# Minibinder variants against an Anaerotignum GntR regulator

The target was a GntR-family DNA-binding transcriptional regulator from Anaerotignum.

Target sequence: MPQLQRLSLKAQVYEIIRQKILQQEYALGEKINIDTVADELKISNSPIREALMMLSQDGLIEMIPNNGARVISFSEEGFHEIASSLYVVLYGAYDLCVRQGTIEQVAQEMEHYLALQQKYYDEGNVPETVKYALQFDKCIVTGTKNSYLISMYEHIEDIFYLMALHNNQRGEDDRHNNFKEHKMILKSIQEHDAAALHKWLGIHYDKHL

Starting binder: SKEDRDDLINALQKMRQMLLELLKKYKDKGKPNRPSYHVLRYLLKVVKKMLRHLRKNRDDDDDDDDDDRDFRRRRRR

A model of the two together, with the target as the first chain:
Amino acid sequence: MPQLQRLSLKAQVYEIIRQKILQQEYALGEKINIDTVADELKISNSPIREALMMLSQDGLIEMIPNNGARVISFSEEGFHEIASSLYVVLYGAYDLCVRQGTIEQVAQEMEHYLALQQKYYDEGNVPETVKYALQFDKCIVTGTKNSYLISMYEHIEDIFYLMALHNNQRGEDDRHNNFKEHKMILKSIQEHDAAALHKWLGIHYDKHL
Amino acid sequence: SKEDRDDLINALQKMRQMLLELLKKYKDKGKPNRPSYHVLRYLLKVVKKMLRHLRKNRDDDDDDDDDDRDFRRRRRR
């Protein structure tokens, strides 16, 4: 059995900071000071700067010249623009699933995650509600069975998660509407109605501005 | 397989076209939001890279008719 390789120091710092961002220990828009992180982790500045550059490449932070980084934040236009980009990926992945004949299995998986989204919504568990709402969307991408498309989606998935969490803090009605829109998306896929799917994906992802 | 590759190329070309249209739309409406610009640029970069890779392998399987044949570069000499 192959033994798991230990992560490099920069990869470990990357994951620590990434988790603090996703768990909102670093708030959206918060400054991250390299010297403070170095003191907390008891390491030199070099692997921290490297990890921050990796997080910047992934779009989770912005580098500040000579002063570390800042966690991303979202404007109203930013929500729409990110959501429109997600729409493009999901619609393209859907088209591929239809051509490859995997769409029935995709619909079954989406149904499972919709039930989980509902469960955690009813329990008032926002992080889990958002998690399963995004897993619902991801089924379309995993249904392509293409490792490059799945990896591409997974690379931007953190940004979508932060956006969805932030959006939930702006209004409880958006979470309820998200669930209803997901029901219509699933129905469109189950009925093989590409025009309805295009419509409901547009409503779902364009409406958040 | 060749059929699966062609399906993937078609899906990626549609994604590329739609992503380019979004890029133009957001530039025309002012400054793009920084997280959205990162997402859009990343997606477009990956889709373009995938298309370049798939088109290279398509050239190795070039038994198709002359639709792509005439656009090969002349040999460097």

All structures and binding effects were predicted by computer, not measured.

## 1. Binder position 34

Histidine in place of Arg34 was worth a look, because it sharply impaired predicted binding. The arginine had formed a salt bridge with target Glu62, whereas the shorter, mostly neutral histidine hydrogen-bonded to target Ser75. Binder Asn33 also lost its hold on target Ser75 and Gly78, so the cost may have extended beyond the charge pair.

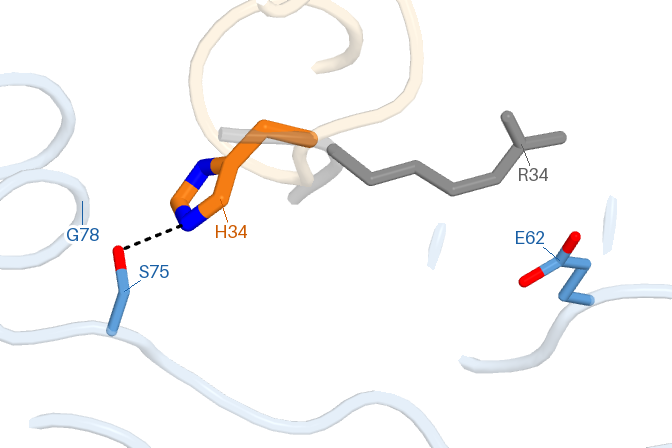
Histidine in place of Arg34, with the old side chain gray, the new one orange and target Glu62, Ser75 and Gly78 blue. Here and below, any dashes link polar atoms that lie close in one sampled model; some don't hold up in repeat predictions, and the text doesn't count them.

## 2. Binder position 26

Introducing phenylalanine in place of Tyr26 increased predicted affinity. Both rings, in the first helix, lay against target Glu81, so the contacts did not explain the gain from removing the hydroxyl. This variant became the running best.

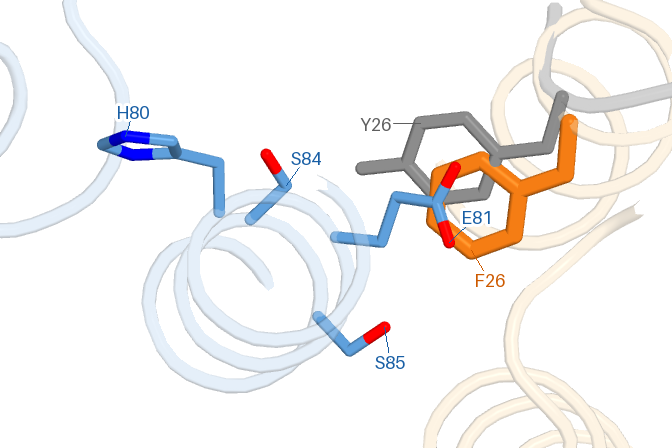
Phenylalanine in place of Tyr26, with target His80, Glu81, Ser84 and Ser85.

## 3. Binder positions 12, 34 and 40

Alanine in place of Leu12, glutamate in place of Arg34 and threonine in place of Leu40 appeared to impair modelled binding. Ala12 lost a faint contact with target Leu149, while Thr40 gained a hydrogen bond to target Ser85. Glu34 gave up the salt bridge to target Glu62, plausibly through charge repulsion, though its share of the loss was not isolated.

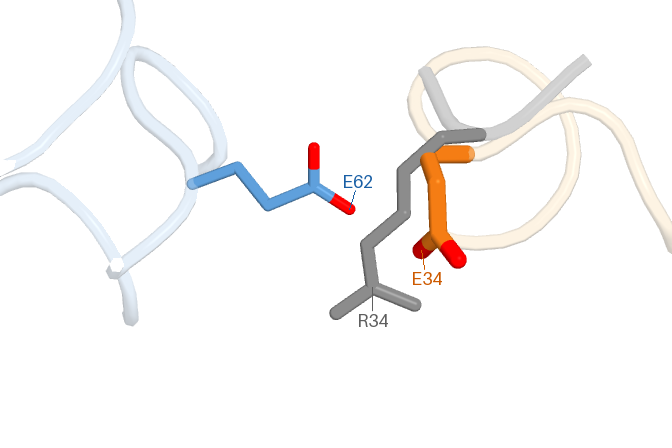
Glutamate in place of Arg34, with target Glu62.

## 4. Binder position 32

The variant with methionine in place of Pro32 probably bound far worse, according to the prediction. No reliable complex emerged. The proline had no lasting target contact, but its rigidity may have shaped the loop leading into the second helix.

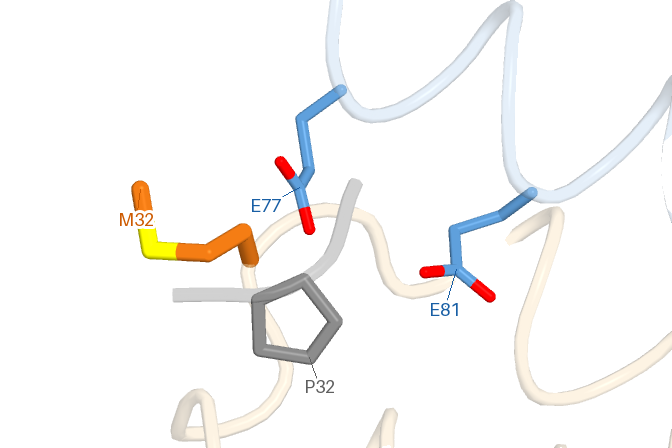
Methionine in place of Pro32, with target Glu77 and Glu81.

## 5. Binder positions 40, 42 and 43

Phenylalanine in place of Leu40 and of Tyr42, with tyrosine in place of Leu43, came out far worse than the running best in predicted binding. The binder could not be placed with confidence. Leu40 had only grazed target Ser85, but Tyr42 and Leu43 had both covered target Met152 and Ile156. Burying the new hydroxyl at position 43 in that nonpolar patch was one possible cost.

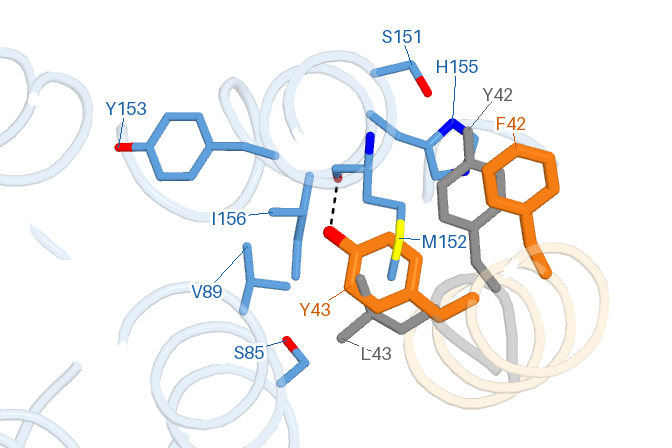
Tyrosine in place of Leu43 and phenylalanine in place of Tyr42, with target Ser85, Val89, Met152, His155 and Ile156.

## 6. Binder position 36

Tyrosine in place of Ser36 merited a look, because it greatly weakened predicted binding. The serine had hydrogen-bonded to target Glu81 and nestled against Ile82. The variant had no dependable binding mode, perhaps because a ring was too bulky there.

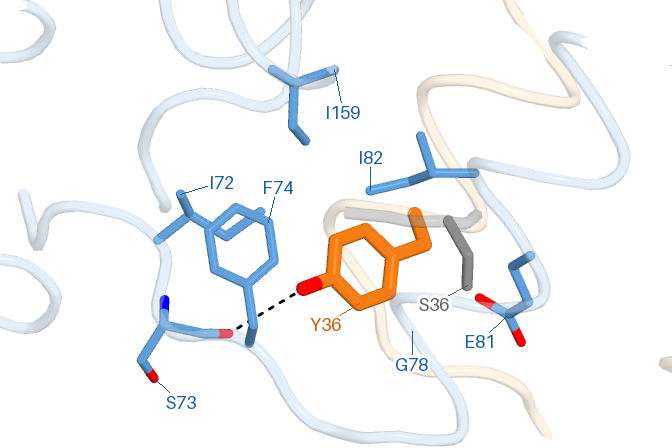
Tyrosine in place of Ser36, with target Gly78, Glu81 and Ile82 among the surrounding residues.

## 7. Binder positions 22, 43 and 50

Introducing histidine in place of Leu22, phenylalanine in place of Leu43 and valine in place of Met50 greatly decreased predicted affinity. The original residues had touched target Ser84, the patch around Val89 and Met152, and Tyr148 and Leu149, respectively. With no trustworthy complex, the loss could not be traced to one change.

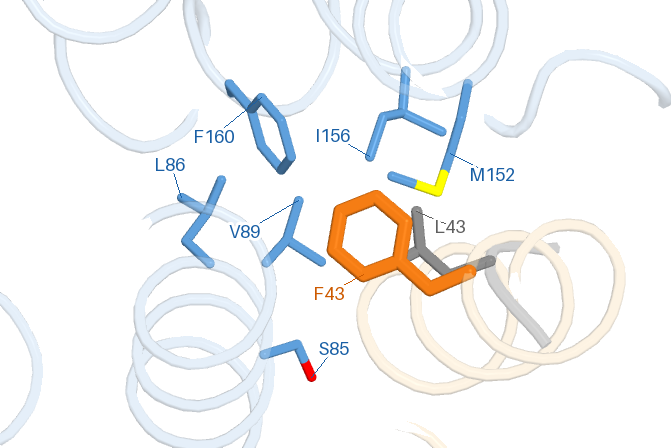
Phenylalanine in place of Leu43, with target Ser85, Leu86, Val89, Met152, Ile156 and Phe160.

## 8. Binder position 15

Leucine in place of Met15 appeared to impair modelled binding severely. Methionine had reached from the first helix to target Val88 and Gly92, but leucine touched only Val88. A slender, flexible chain may have fitted the hollow beside the glycine better than a branched one. New hydrogen bonds elsewhere did not compensate.

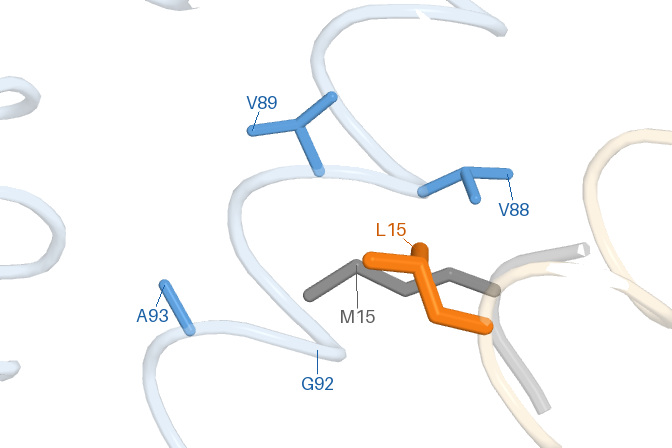
Leucine in place of Met15, with target Val88, Val89, Gly92 and Ala93.

## 9. Binder positions 40, 50 and 63

The variant with tyrosine in place of Leu40, asparagine in place of Met50 and glutamate in place of Asp63 was predicted to bind worse. Tyr40 added a hydrogen bond to the backbone of target Glu81, and position 63 stayed out of steady contact. Asn50 kept target Tyr148 but lost Leu149, and binder Leu43 slipped off target Ser85. The lost packing may have outweighed the new bond.

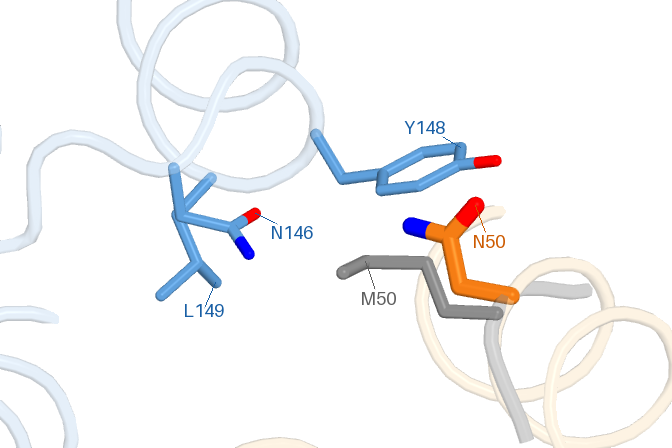
Asparagine in place of Met50, with target Asn146, Tyr148 and Leu149.

## 10. Binder position 36

Against the running best, histidine in place of Ser36 gave far worse predicted binding. It touched target Gly78, Glu81 and Ile82 but lacked serine's hydrogen bond to Glu81. Together with the tyrosine result, this suggested that the site suited a small hydrogen-bond donor.

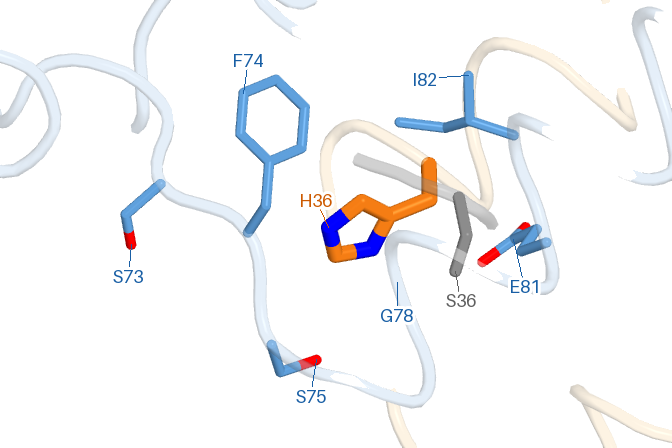
Histidine in place of Ser36, with target Ser73, Phe74, Ser75, Gly78, Glu81 and Ile82.

## 11. Binder positions 7, 26 and 35

Asparagine in place of Asp7 and of Pro35, with leucine in place of Phe26, deserved a look, because predicted binding fell steeply. No convincing complex formed. The changes removed the charge paired with target Arg99 and the ring against target Glu81, and put a polar group where proline had met target Ile72 and Phe74. Any of these could have contributed.

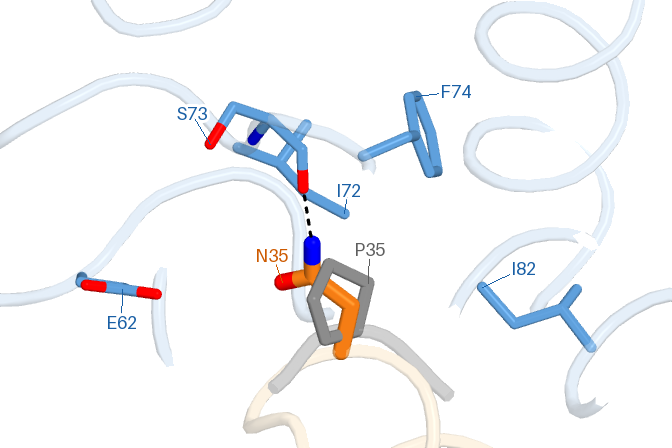
Asparagine in place of Pro35, with target Glu62, Ile72, Ser73, Phe74 and Ile82.

## 12. Binder positions 19, 39 and 46

Introducing aspartate in place of Leu19, threonine in place of Val39 and tryptophan in place of Val46 sharply lowered predicted affinity. Asp19 kept little of leucine's contact with target Val88, and Thr39 moved from target Ile159 to Ser85 and Phe160. Trp46 spread beyond target Met152 to Tyr148 and Leu149. Polar groups on nonpolar surfaces may have been costly, as may the added bulk.

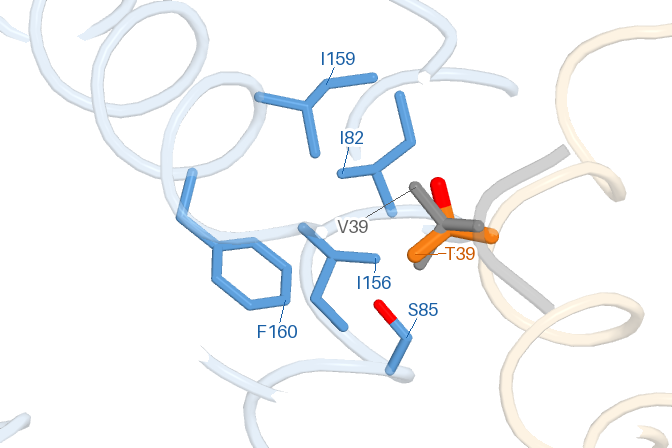
Threonine in place of Val39, with target Ile82, Ser85, Ile156, Ile159 and Phe160.

## 13. Binder positions 35, 43 and 50

Leucine in place of Pro35, phenylalanine in place of Leu43 and asparagine in place of Met50 appeared to improve modelled binding. Leu35 kept target Ile72 and Phe74 and added Ile82 and Ile159, seemingly filling that hydrophobic site more fully. Phe43 retained leucine's partners, target Ser85, Val89, Met152 and Ile156. Asn50 stayed against target Tyr148 and now hydrogen-bonded to Asn146.

Phe43 and Asn50 had each appeared in a poorer variant, so their value may have depended on context, and no change could be credited alone. All three joined Phe26 in the running best.

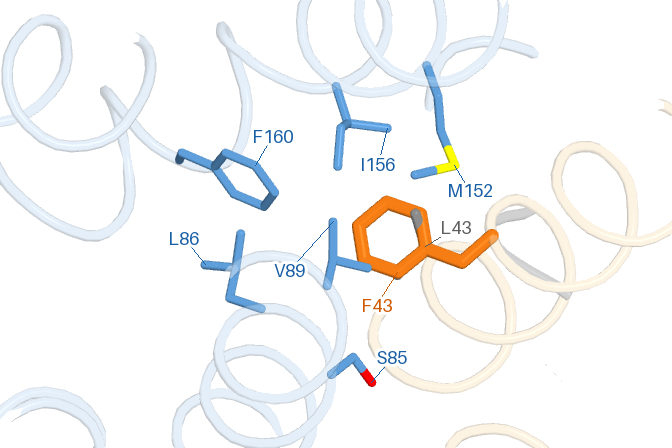
Phenylalanine in place of Leu43, with target Ser85, Leu86, Val89, Met152, Ile156 and Phe160.

## 14. Binder positions 14, 40 and 58

The variant with tryptophan in place of Lys14, tyrosine in place of Leu40 and glutamine in place of Arg58 probably bound about equally, by prediction. Trp14 gained contacts with target Val88, Tyr91 and Gly92, Tyr40 hydrogen-bonded to the target backbone at Glu81 and Ser85, and position 58 remained uninvolved. Binder Met15 and Leu22 lost target Val89 and Val88, respectively, perhaps offsetting the gains. The changes were not kept.

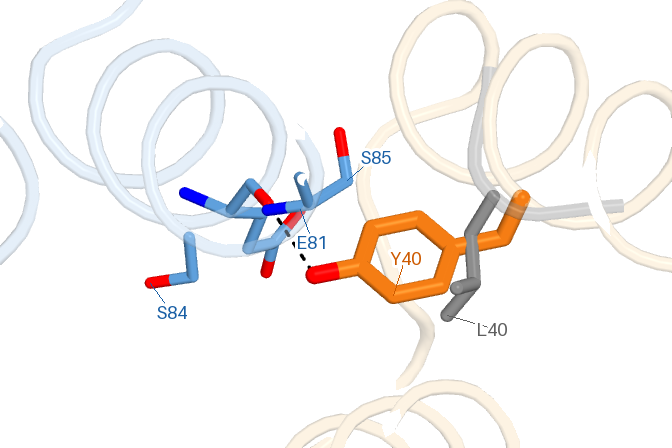
Tyrosine in place of Leu40, with target Glu81, Ser84 and Ser85.

## 15. Binder positions 8, 33 and 38

Valine in place of Leu8, alanine in place of Asn33 and asparagine in place of His38 matched the running best in predicted binding. Val8 still met target Leu96, and Asn38 shed only faint contacts. Ala33 traded target Ser75 and Gly78 for a backbone hydrogen bond to Glu81. Binder Arg34 lost its salt bridge to target Glu62, suggesting that this pair was not essential here. These changes were also dropped.

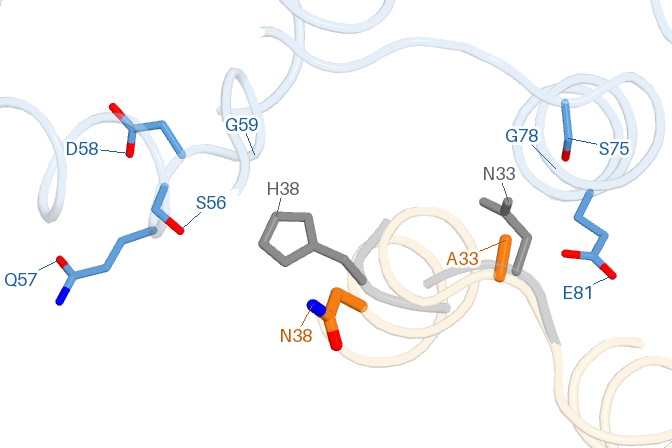
Alanine in place of Asn33 and asparagine in place of His38, with target Gln57, Gly59, Ser75, Gly78 and Glu81 among the residues drawn.

## Best design and the target's preferences

Variant 13, carrying Phe26, Leu35, Phe43 and Asn50, was best overall. It was predicted to bind far better than the starting binder, with a confidently modelled interface.

Final binder: SKEDRDDLINALQKMRQMLLELLKKFKDKGKPNRLSYHVLRYFLKVVKKNLRHLRKNRDDDDDDDDDDRDFRRRRRR

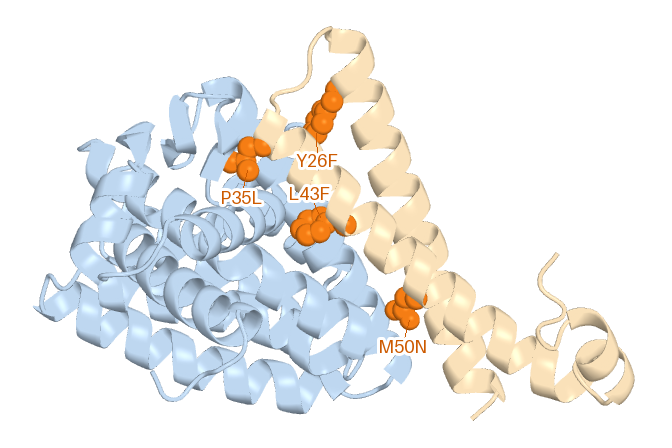
The final complex, with the target pale blue, the binder pale orange and side chains differing from the start as orange spheres.

The predictions favored a largely hydrophobic face across both helices. In the first, this meant Met15 against target Val89, Gly92 and Leu149, Leu19 and Leu22 against target Val88, and phenylalanine over tyrosine at position 26. In the second, Leu35 occupied the target's Ile72 and Phe74 site, while Tyr42 and Phe43 covered target Met152 and Ile156. Among polar contacts, the predictions favored a small donor, Ser36, for target Glu81 and accommodated Asn50 beside target Asn146. Arginine fared best at position 34, although its salt bridge could be lost.

The clearest changes to avoid were rings at position 36, leucine at 15, histidine at 34 and methionine in place of the loop's Pro32. Polar residues at 19, 22, 35 and 39 also fared badly, though only in combinations. Extra contacts alone did not ensure better predicted binding.